# Fitting a minibinder to a basic surface of an antibiotic biosynthesis monooxygenase

A surface rich in arginine and lysine poses a double chemical problem. The charged tips of these side chains need partners to replace the water they lose on binding, while their long, flexible stems offer an unsteady surface to pack against. Such a site, mostly helical and including a few acidic residues, was the target here, on an antibiotic biosynthesis monooxygenase from Gammaproteobacteria.

Target sequence: MQILEGLEAPYYAVIFSARASADQTDYETTIGRMLELVADMPGFLGVESAHDESGEVVVSYWRDEDAILGWKRHVEHRAAQQRGRAQWYDAYAVRVARVERSYTFFAASG

Starting minibinder, 92 residues: QFNLDLKLTDEERLAGSRAMNKLGEISLKYKQGASKEELKALLIELIDDMGAEFKKYKEVREALAEIKAVAKSGDVKKTILELADVADQLTI

Structure prediction before any mutation:
Amino acid sequence: MQILEGLEAPYYAVIFSARASADQTDYETTIGRMLELVADMPGFLGVESAHDESGEVVVSYWRDEDAILGWKRHVEHRAAQQRGRAQWYDAYAVRVARVERSYTFFAASG
Amino acid sequence: QFNLDLKLTDEERLAGSRAMNKLGEISLKYKQGASKEELKALLIELIDDMGAEFKKYKEVREALAEIKAVAKSGDVKKTILELADVADQLTI
């Protein structure tokens, strides 16, 4: 898991938590495409995620709410979201939060 | 299918989130085997409530009218999915 560094508050986090369905056909290919597209979105600051067989948590970070809206409106992202609701997720939650303070720590190598 | 492209107020985005939460409750009933008649009634009620909440937005009114026709036809799964697409666009 890669830990983002250098994020200067305030910024926004979009927290996506999902329980996987039995049908994950094309999921990895589609997620790969989404990661390629999001990297170039205005105001995108980075993403951190963890997953296992039962589901995932994905946190994306954004400069402001307009940046979040731009990604939400992206045609290919919207199609992937529609497919996820129909196919990949038994349940999911989306939470939007403004990050007021943050820090990172990297242990000294030993 | 629906492209609303709205700039909503914070209050309106909260209303969109409430609509999505209510749809989640209906979707759970669908997964639990509730009758088509019960689900249709709940979906139409939600569509009408959203129409009242977002009445000033022509784009929302038009999308909801199309989805209501799907609900009345009895296609519960399609109604849930299309309404989720609209509600999702009203949350941020």

All structures were predicted and all outcomes came from comparing modelled interfaces, so nothing was measured. The starting binder met the target mainly through its N-terminal loop, first helix and fourth helix. Each trial altered the running best and was compared with it.

## The N-terminal loop and the contacting helices

Trial 1 changed binder leucine 6 to alanine and arginine 13 to lysine. Leu6, in the loop, had made a backbone hydrogen bond to target Arg73, and Arg13, in the first helix, a salt bridge with target Glu65. Computed binding went up sharply, and both changes entered the running best. The new residues kept those interactions, while binder Leu4 and Gln89 gained hydrogen bonds to target Arg73 and the Lys72 backbone, respectively. The binder may have settled more closely, but neither change could be credited alone.

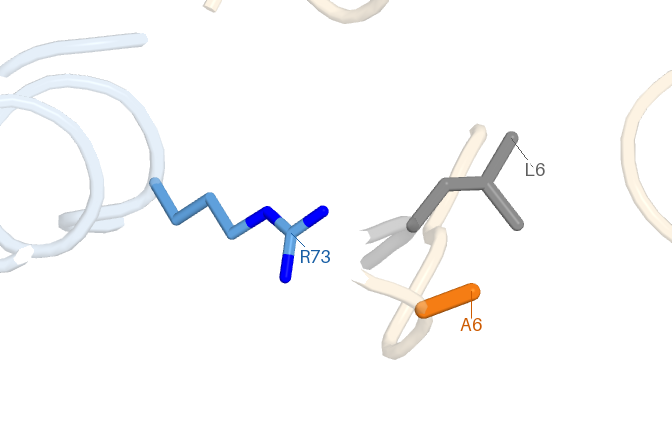
Leucine 6 to alanine beside target Arg73, with the old side chain gray, the new one orange and the target residue blue. Each close-up shows one of several predicted models, with close polar atoms joined by dashes; the description keeps to bonds found in a majority of the models.

Trial 2 changed alanine 84 to tryptophan in the fourth helix, where the alanine had rested against target Arg85. The variant was predicted to bind far worse. Trp84 still touched Arg85, but the binder shifted and its Asp85 lost the salt bridge to that arginine. The indole was probably too large for the space.

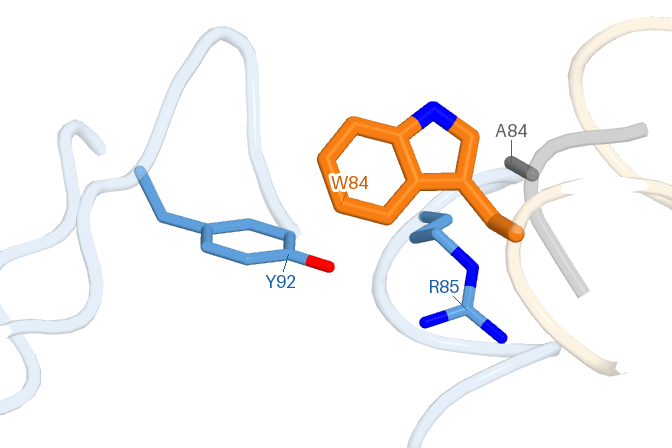
Alanine 84 to tryptophan, with target Arg85 and Tyr92.

Trial 3 combined two loop changes, glutamine 1 to tyrosine and aspartate 5 to tyrosine. Gln1 had lain against target Arg78, and Asp5 had made a backbone hydrogen bond to target Arg73. The pair was predicted to be very harmful. Tyr1 contacted both arginines and Tyr5 reached target Leu69, but the binder moved, and its residues 2 to 5 lost their previous hydrogen bonds. The new packing apparently could not repay that loss.

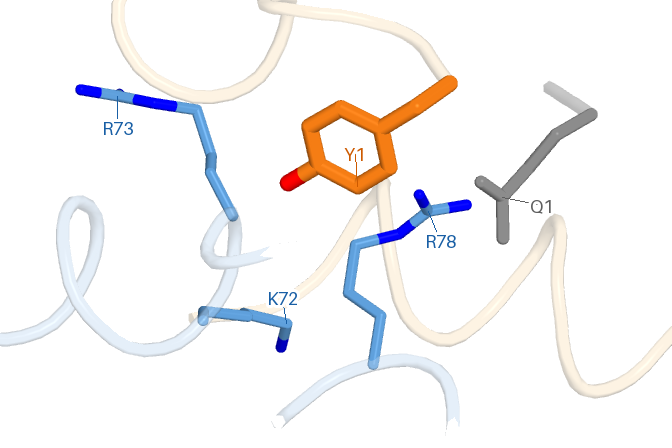
Glutamine 1 to tyrosine near target Lys72, Arg73 and Arg78, with the old binder laid onto the new pose.

## Around target Lys72, Arg73 and Arg78

Trial 4 changed glutamine 89 to glutamate in the fourth helix. Gln89 had packed against target Lys72 and Arg78 and hydrogen-bonded to the Lys72 backbone. Computed binding went down. Glu89 traded those contacts for salt bridges with target Arg73 and Arg78, while binder Asp85 lost its own bridge to Arg78. A carboxylate cannot donate a hydrogen bond as an amide does, and this one may also have competed for an arginine already engaged.

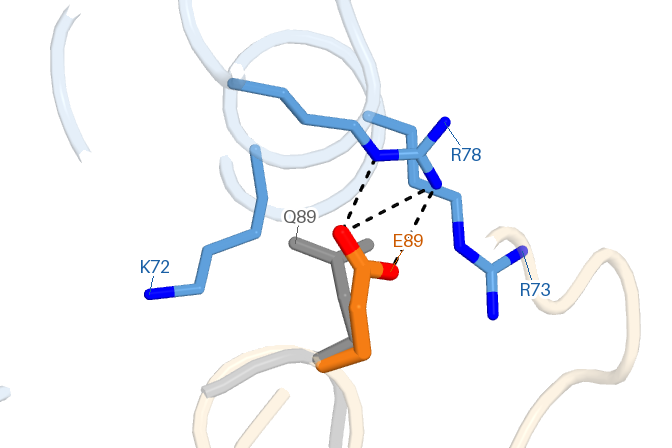
Glutamine 89 to glutamate, with target Lys72, Arg73 and Arg78.

Trial 5 paired glutamine 1 to tyrosine with leucine 4 to serine. Gln1 had touched target Arg78, and Leu4 had formed a backbone hydrogen bond with target Arg73. These changes were predicted to diminish binding greatly. Tyr1 still met Arg78, but Ser4 only grazed Arg73, and binder Phe2 and Asn3 lost their hydrogen bonds to Arg78. Either change could have disturbed the loop.

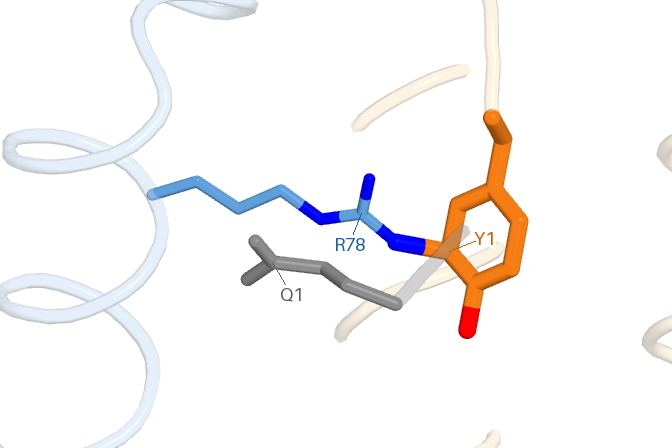
Glutamine 1 to tyrosine beside target Arg78, with the old binder superimposed on the new pose.

Trial 6 changed leucine 4 to tryptophan and aspartate 88 to tryptophan. Leu4 had its backbone bond to target Arg73, while Asp88, in the fourth helix, had formed salt bridges with target Lys72 and Arg85. The design was predicted to bind much worse. Trp4 kept the backbone bond, and Trp88 spread across target Lys72, His77, Arg78 and Gln81. Broader contact probably failed to replace the salt bridges, although Trp4 may have shared the blame.

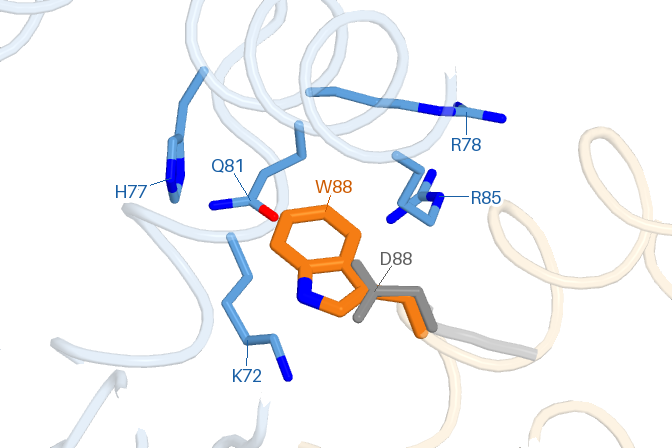
Aspartate 88 to tryptophan among target Lys72, His77, Arg78, Gln81 and Arg85.

Trial 7 changed only glutamine 1 to methionine, at the residue that had leaned on target Arg78. Computed binding fell steeply. Met1 hardly reached Arg78, and binder Gln89 and Ile92 lost their contacts with target Lys72. The polar amide may have suited this charged neighborhood better than a more hydrophobic group, which would also fit both trials containing Tyr1.

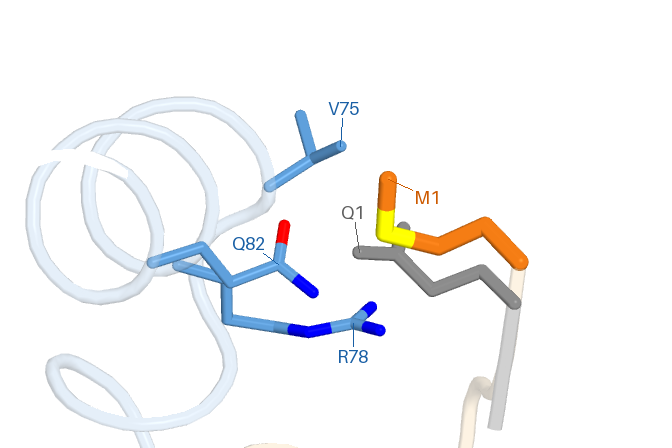
Glutamine 1 to methionine, with target Val75, Arg78 and Gln82.

Trial 8 changed leucine 4 to lysine and aspartate 88 to leucine, replacing the partner of target Arg73 and that of target Lys72 and Arg85. The combination was predicted to be severely harmful. The binder could no longer be placed reliably, so no new contacts could be read. Adding a positive charge while removing a negative one plausibly made it a poor match for this basic surface.

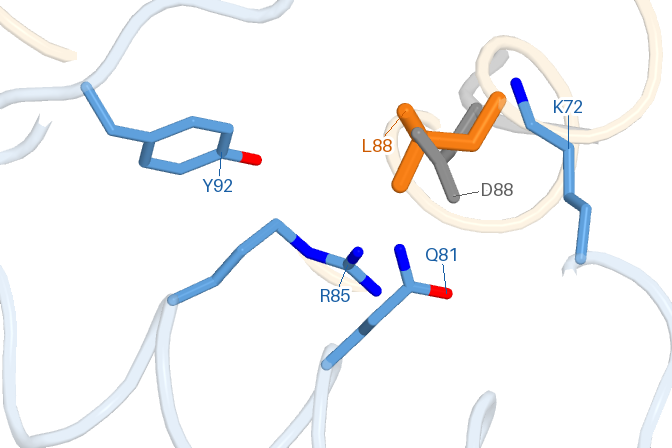
Aspartate 88 to leucine, with target Lys72, Gln81, Arg85 and Tyr92.

Trial 9 changed glutamine 89 to aspartate, again replacing the amide that had bonded to the target's Lys72 backbone and lain against Lys72 and Arg78. This was predicted to diminish binding. Asp89 formed a salt bridge with Arg78 but left Lys72, and binder Asp85 lost its bridge to Arg78. Like glutamate, aspartate seemed to take over an existing partner at the cost of useful packing.

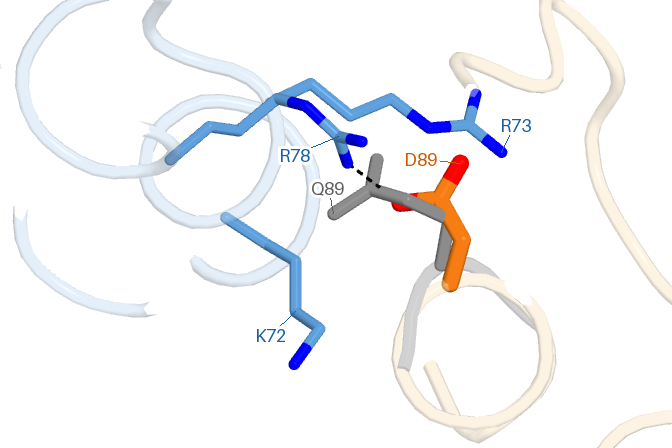
Glutamine 89 to aspartate, with target Lys72, Arg73 and Arg78.

Trial 10 changed leucine 81 to aspartate and glutamine 89 to asparagine, both in the fourth helix. Leu81 had packed against target Arg85 and Ala86, and Gln89 against target Lys72 and Arg78. The variant was predicted to bind worse. Asp81 found no stable partner, Asn89 merely brushed Arg78, and binder Asp85 lost its bridge to target Arg85. The shorter amide probably lacked reach, but its effect could not be separated from the loss of leucine.

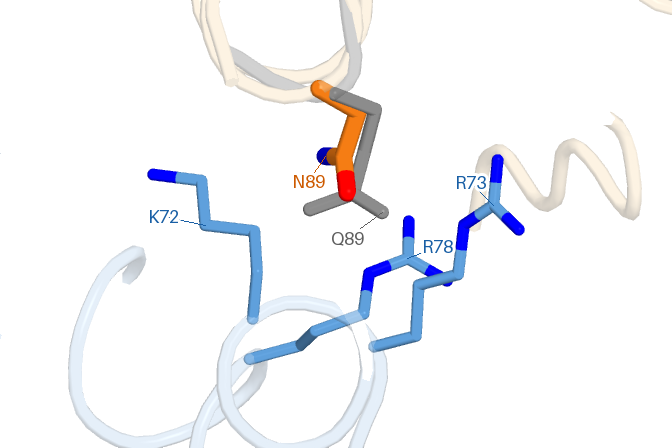
Glutamine 89 to asparagine, with target Lys72, Arg73 and Arg78.

Trial 11 changed phenylalanine 2 to methionine in the loop, where Phe2 had made a backbone hydrogen bond to target Arg78. The change was predicted to boost binding and was carried into the running best. Met2 kept that bond, and binder Lys31 regained a hydrogen bond to the target's Asp90 backbone that had been lost in trial 1. That bond had also returned in several poorer variants, so the contacts did not explain the gain.

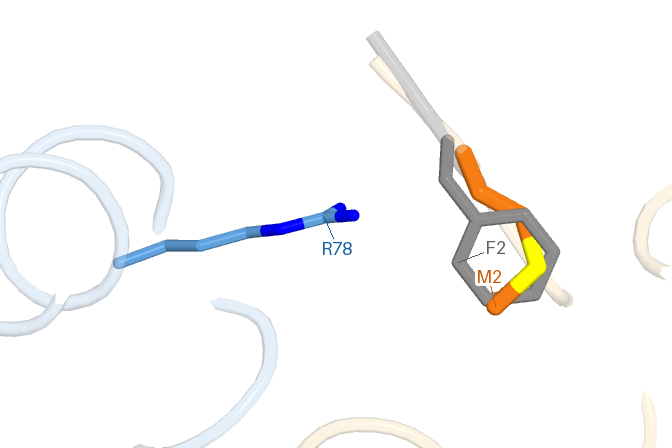
Phenylalanine 2 to methionine beside target Arg78.

## The fourth helix and its flanking contacts

Trial 12 changed aspartate 85 to leucine and aspartate 88 to glycine. Binder Asp85 had bridged target Arg78 and Arg85 and hydrogen-bonded to target Gln82, while Asp88 had bridged target Lys72 and Arg85. Computed binding dropped sharply. No dependable arrangement of the complex emerged, suggesting that one or both carboxylates had anchored the helix.

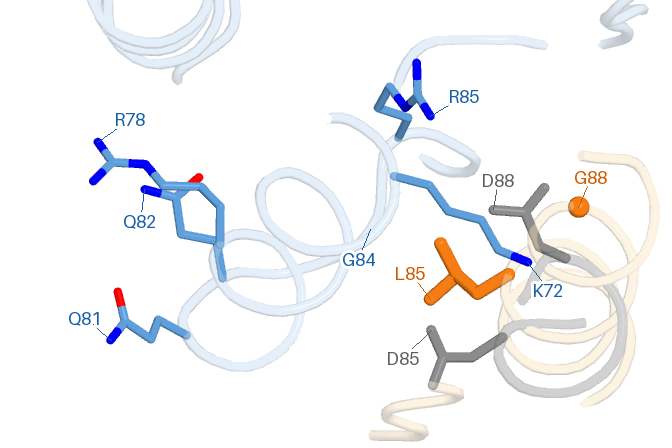
Aspartate 85 to leucine and aspartate 88 to glycine, facing target Lys72, Arg78, Gln81, Gln82 and Arg85.

Trial 13 changed aspartate 88 to leucine alone, at the position linking target Lys72 and Arg85. It was predicted to be highly harmful. The binder's placement was again uncertain, so this change sufficed for a collapse like that of trial 8. Leucine branches as aspartate does but carries no charge, which pointed to the carboxylate as the important feature, in agreement with the tryptophan and glycine variants.

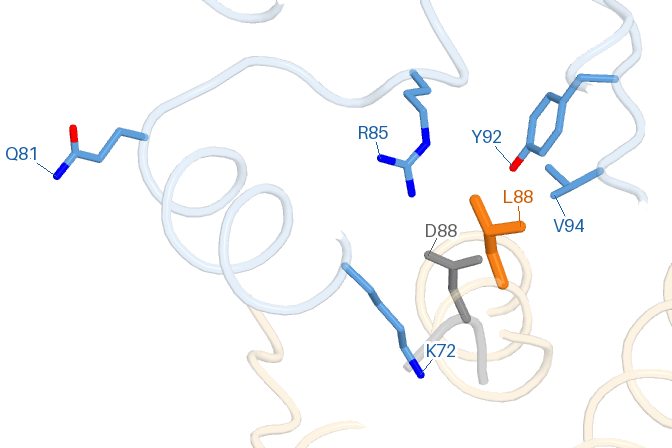
Aspartate 88 to leucine, with target Lys72, Gln81, Arg85, Tyr92 and Val94.

Trial 14 changed lysine 7 to arginine and alanine 84 to threonine. Lys7, in the loop, had formed a salt bridge with target Asp66, and Ala84 had touched target Arg85. The pair was predicted to diminish binding. Both interactions survived, leaving no evident cause. Threonine is larger than alanine and less favorable in a helix, so it may have fitted poorly, but Arg7 could also have been responsible.

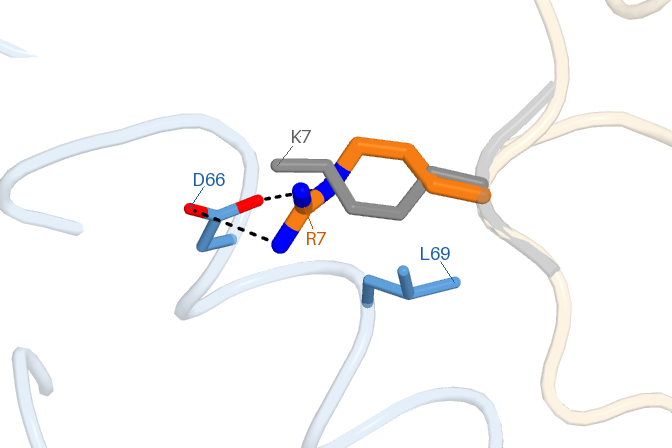
Lysine 7 to arginine, with target Asp66 and Leu69.

Trial 15 changed asparagine 3 to histidine and glutamine 89 to methionine. In the running best, Asn3 only skimmed target Arg78, whereas Gln89 packed against target Lys72 and Arg78 and bonded to the Lys72 backbone. The changes were predicted to be harmless but gave no clear gain, and were not kept. His3 remained marginal, while Met89 lost the hydrogen bond and lay against target Lys72, Arg73 and Arg78. A long, neutral side chain apparently preserved packing that the acids and asparagine had not.

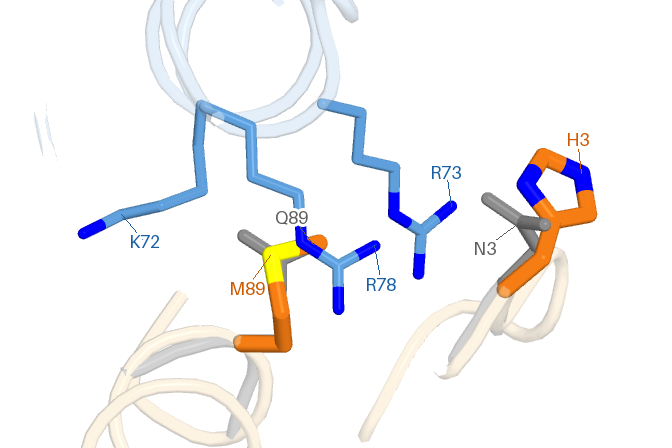
Glutamine 89 to methionine and asparagine 3 to histidine, with target Lys72, Arg73 and Arg78.

Trial 16 changed leucine 81 to valine and aspartate 85 to glutamate. Leu81 had rested on target Arg85 and Ala86, and Asp85 had engaged target Arg78, Gln82 and Arg85. Computed binding stayed about level, and the running best was retained. Val81 made no lasting contact, while Glu85 kept the Gln82 hydrogen bond and the Arg85 salt bridge but not the bridge to Arg78. Those surviving interactions may have been enough to hold the helix.

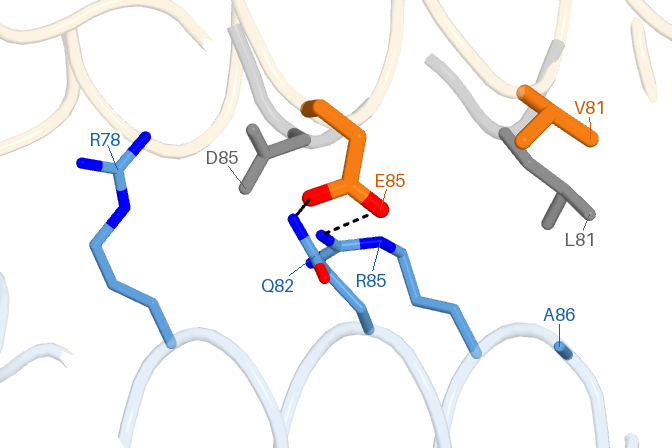
Aspartate 85 to glutamate and leucine 81 to valine, with target Arg78, Gln82, Arg85 and Ala86.

## The whole interface

The best design overall came from trial 11 and carried leucine 6 to alanine, arginine 13 to lysine and phenylalanine 2 to methionine. It was predicted to bind far better than the start, with a confidently modelled interface.

Final sequence: QMNLDAKLTDEEKLAGSRAMNKLGEISLKYKQGASKEELKALLIELIDDMGAEFKKYKEVREALAEIKAVAKSGDVKKTILELADVADQLTI

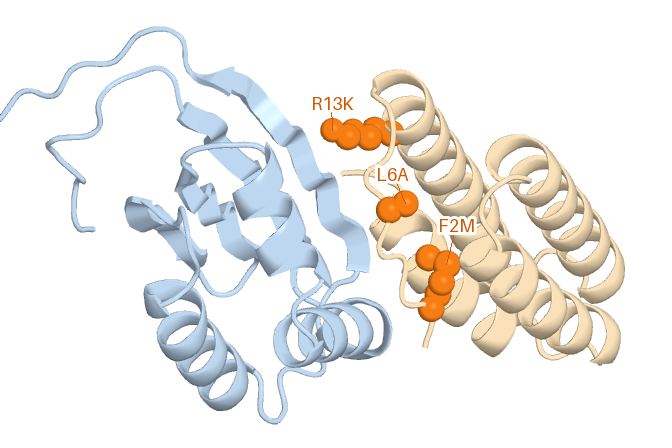
The final complex, with the target pale blue, the binder pale orange and the side chains that differ from the start as orange spheres.

In the binder's fourth helix, the predictions favored precisely placed acids: aspartate at 88 for target Lys72 and Arg85, and aspartate or glutamate at 85 for target Gln82 and Arg85. They also favored a small alanine at 84 and a long, neutral residue at 89, such as glutamine or methionine, against target Lys72 and Arg78.

In the loop, they favored backbone hydrogen bonds to target Arg73 and Arg78, with glutamine at 1, methionine at 2 and alanine at 6, the last tested only alongside Lys13. Binder Lys7 and Lys13 matched target Asp66 and Glu65. The predictions argued against removing the charge at 88, adding an acid at 89, enlarging residue 84, or trading the loop's hydrogen bonds for hydrophobic contact.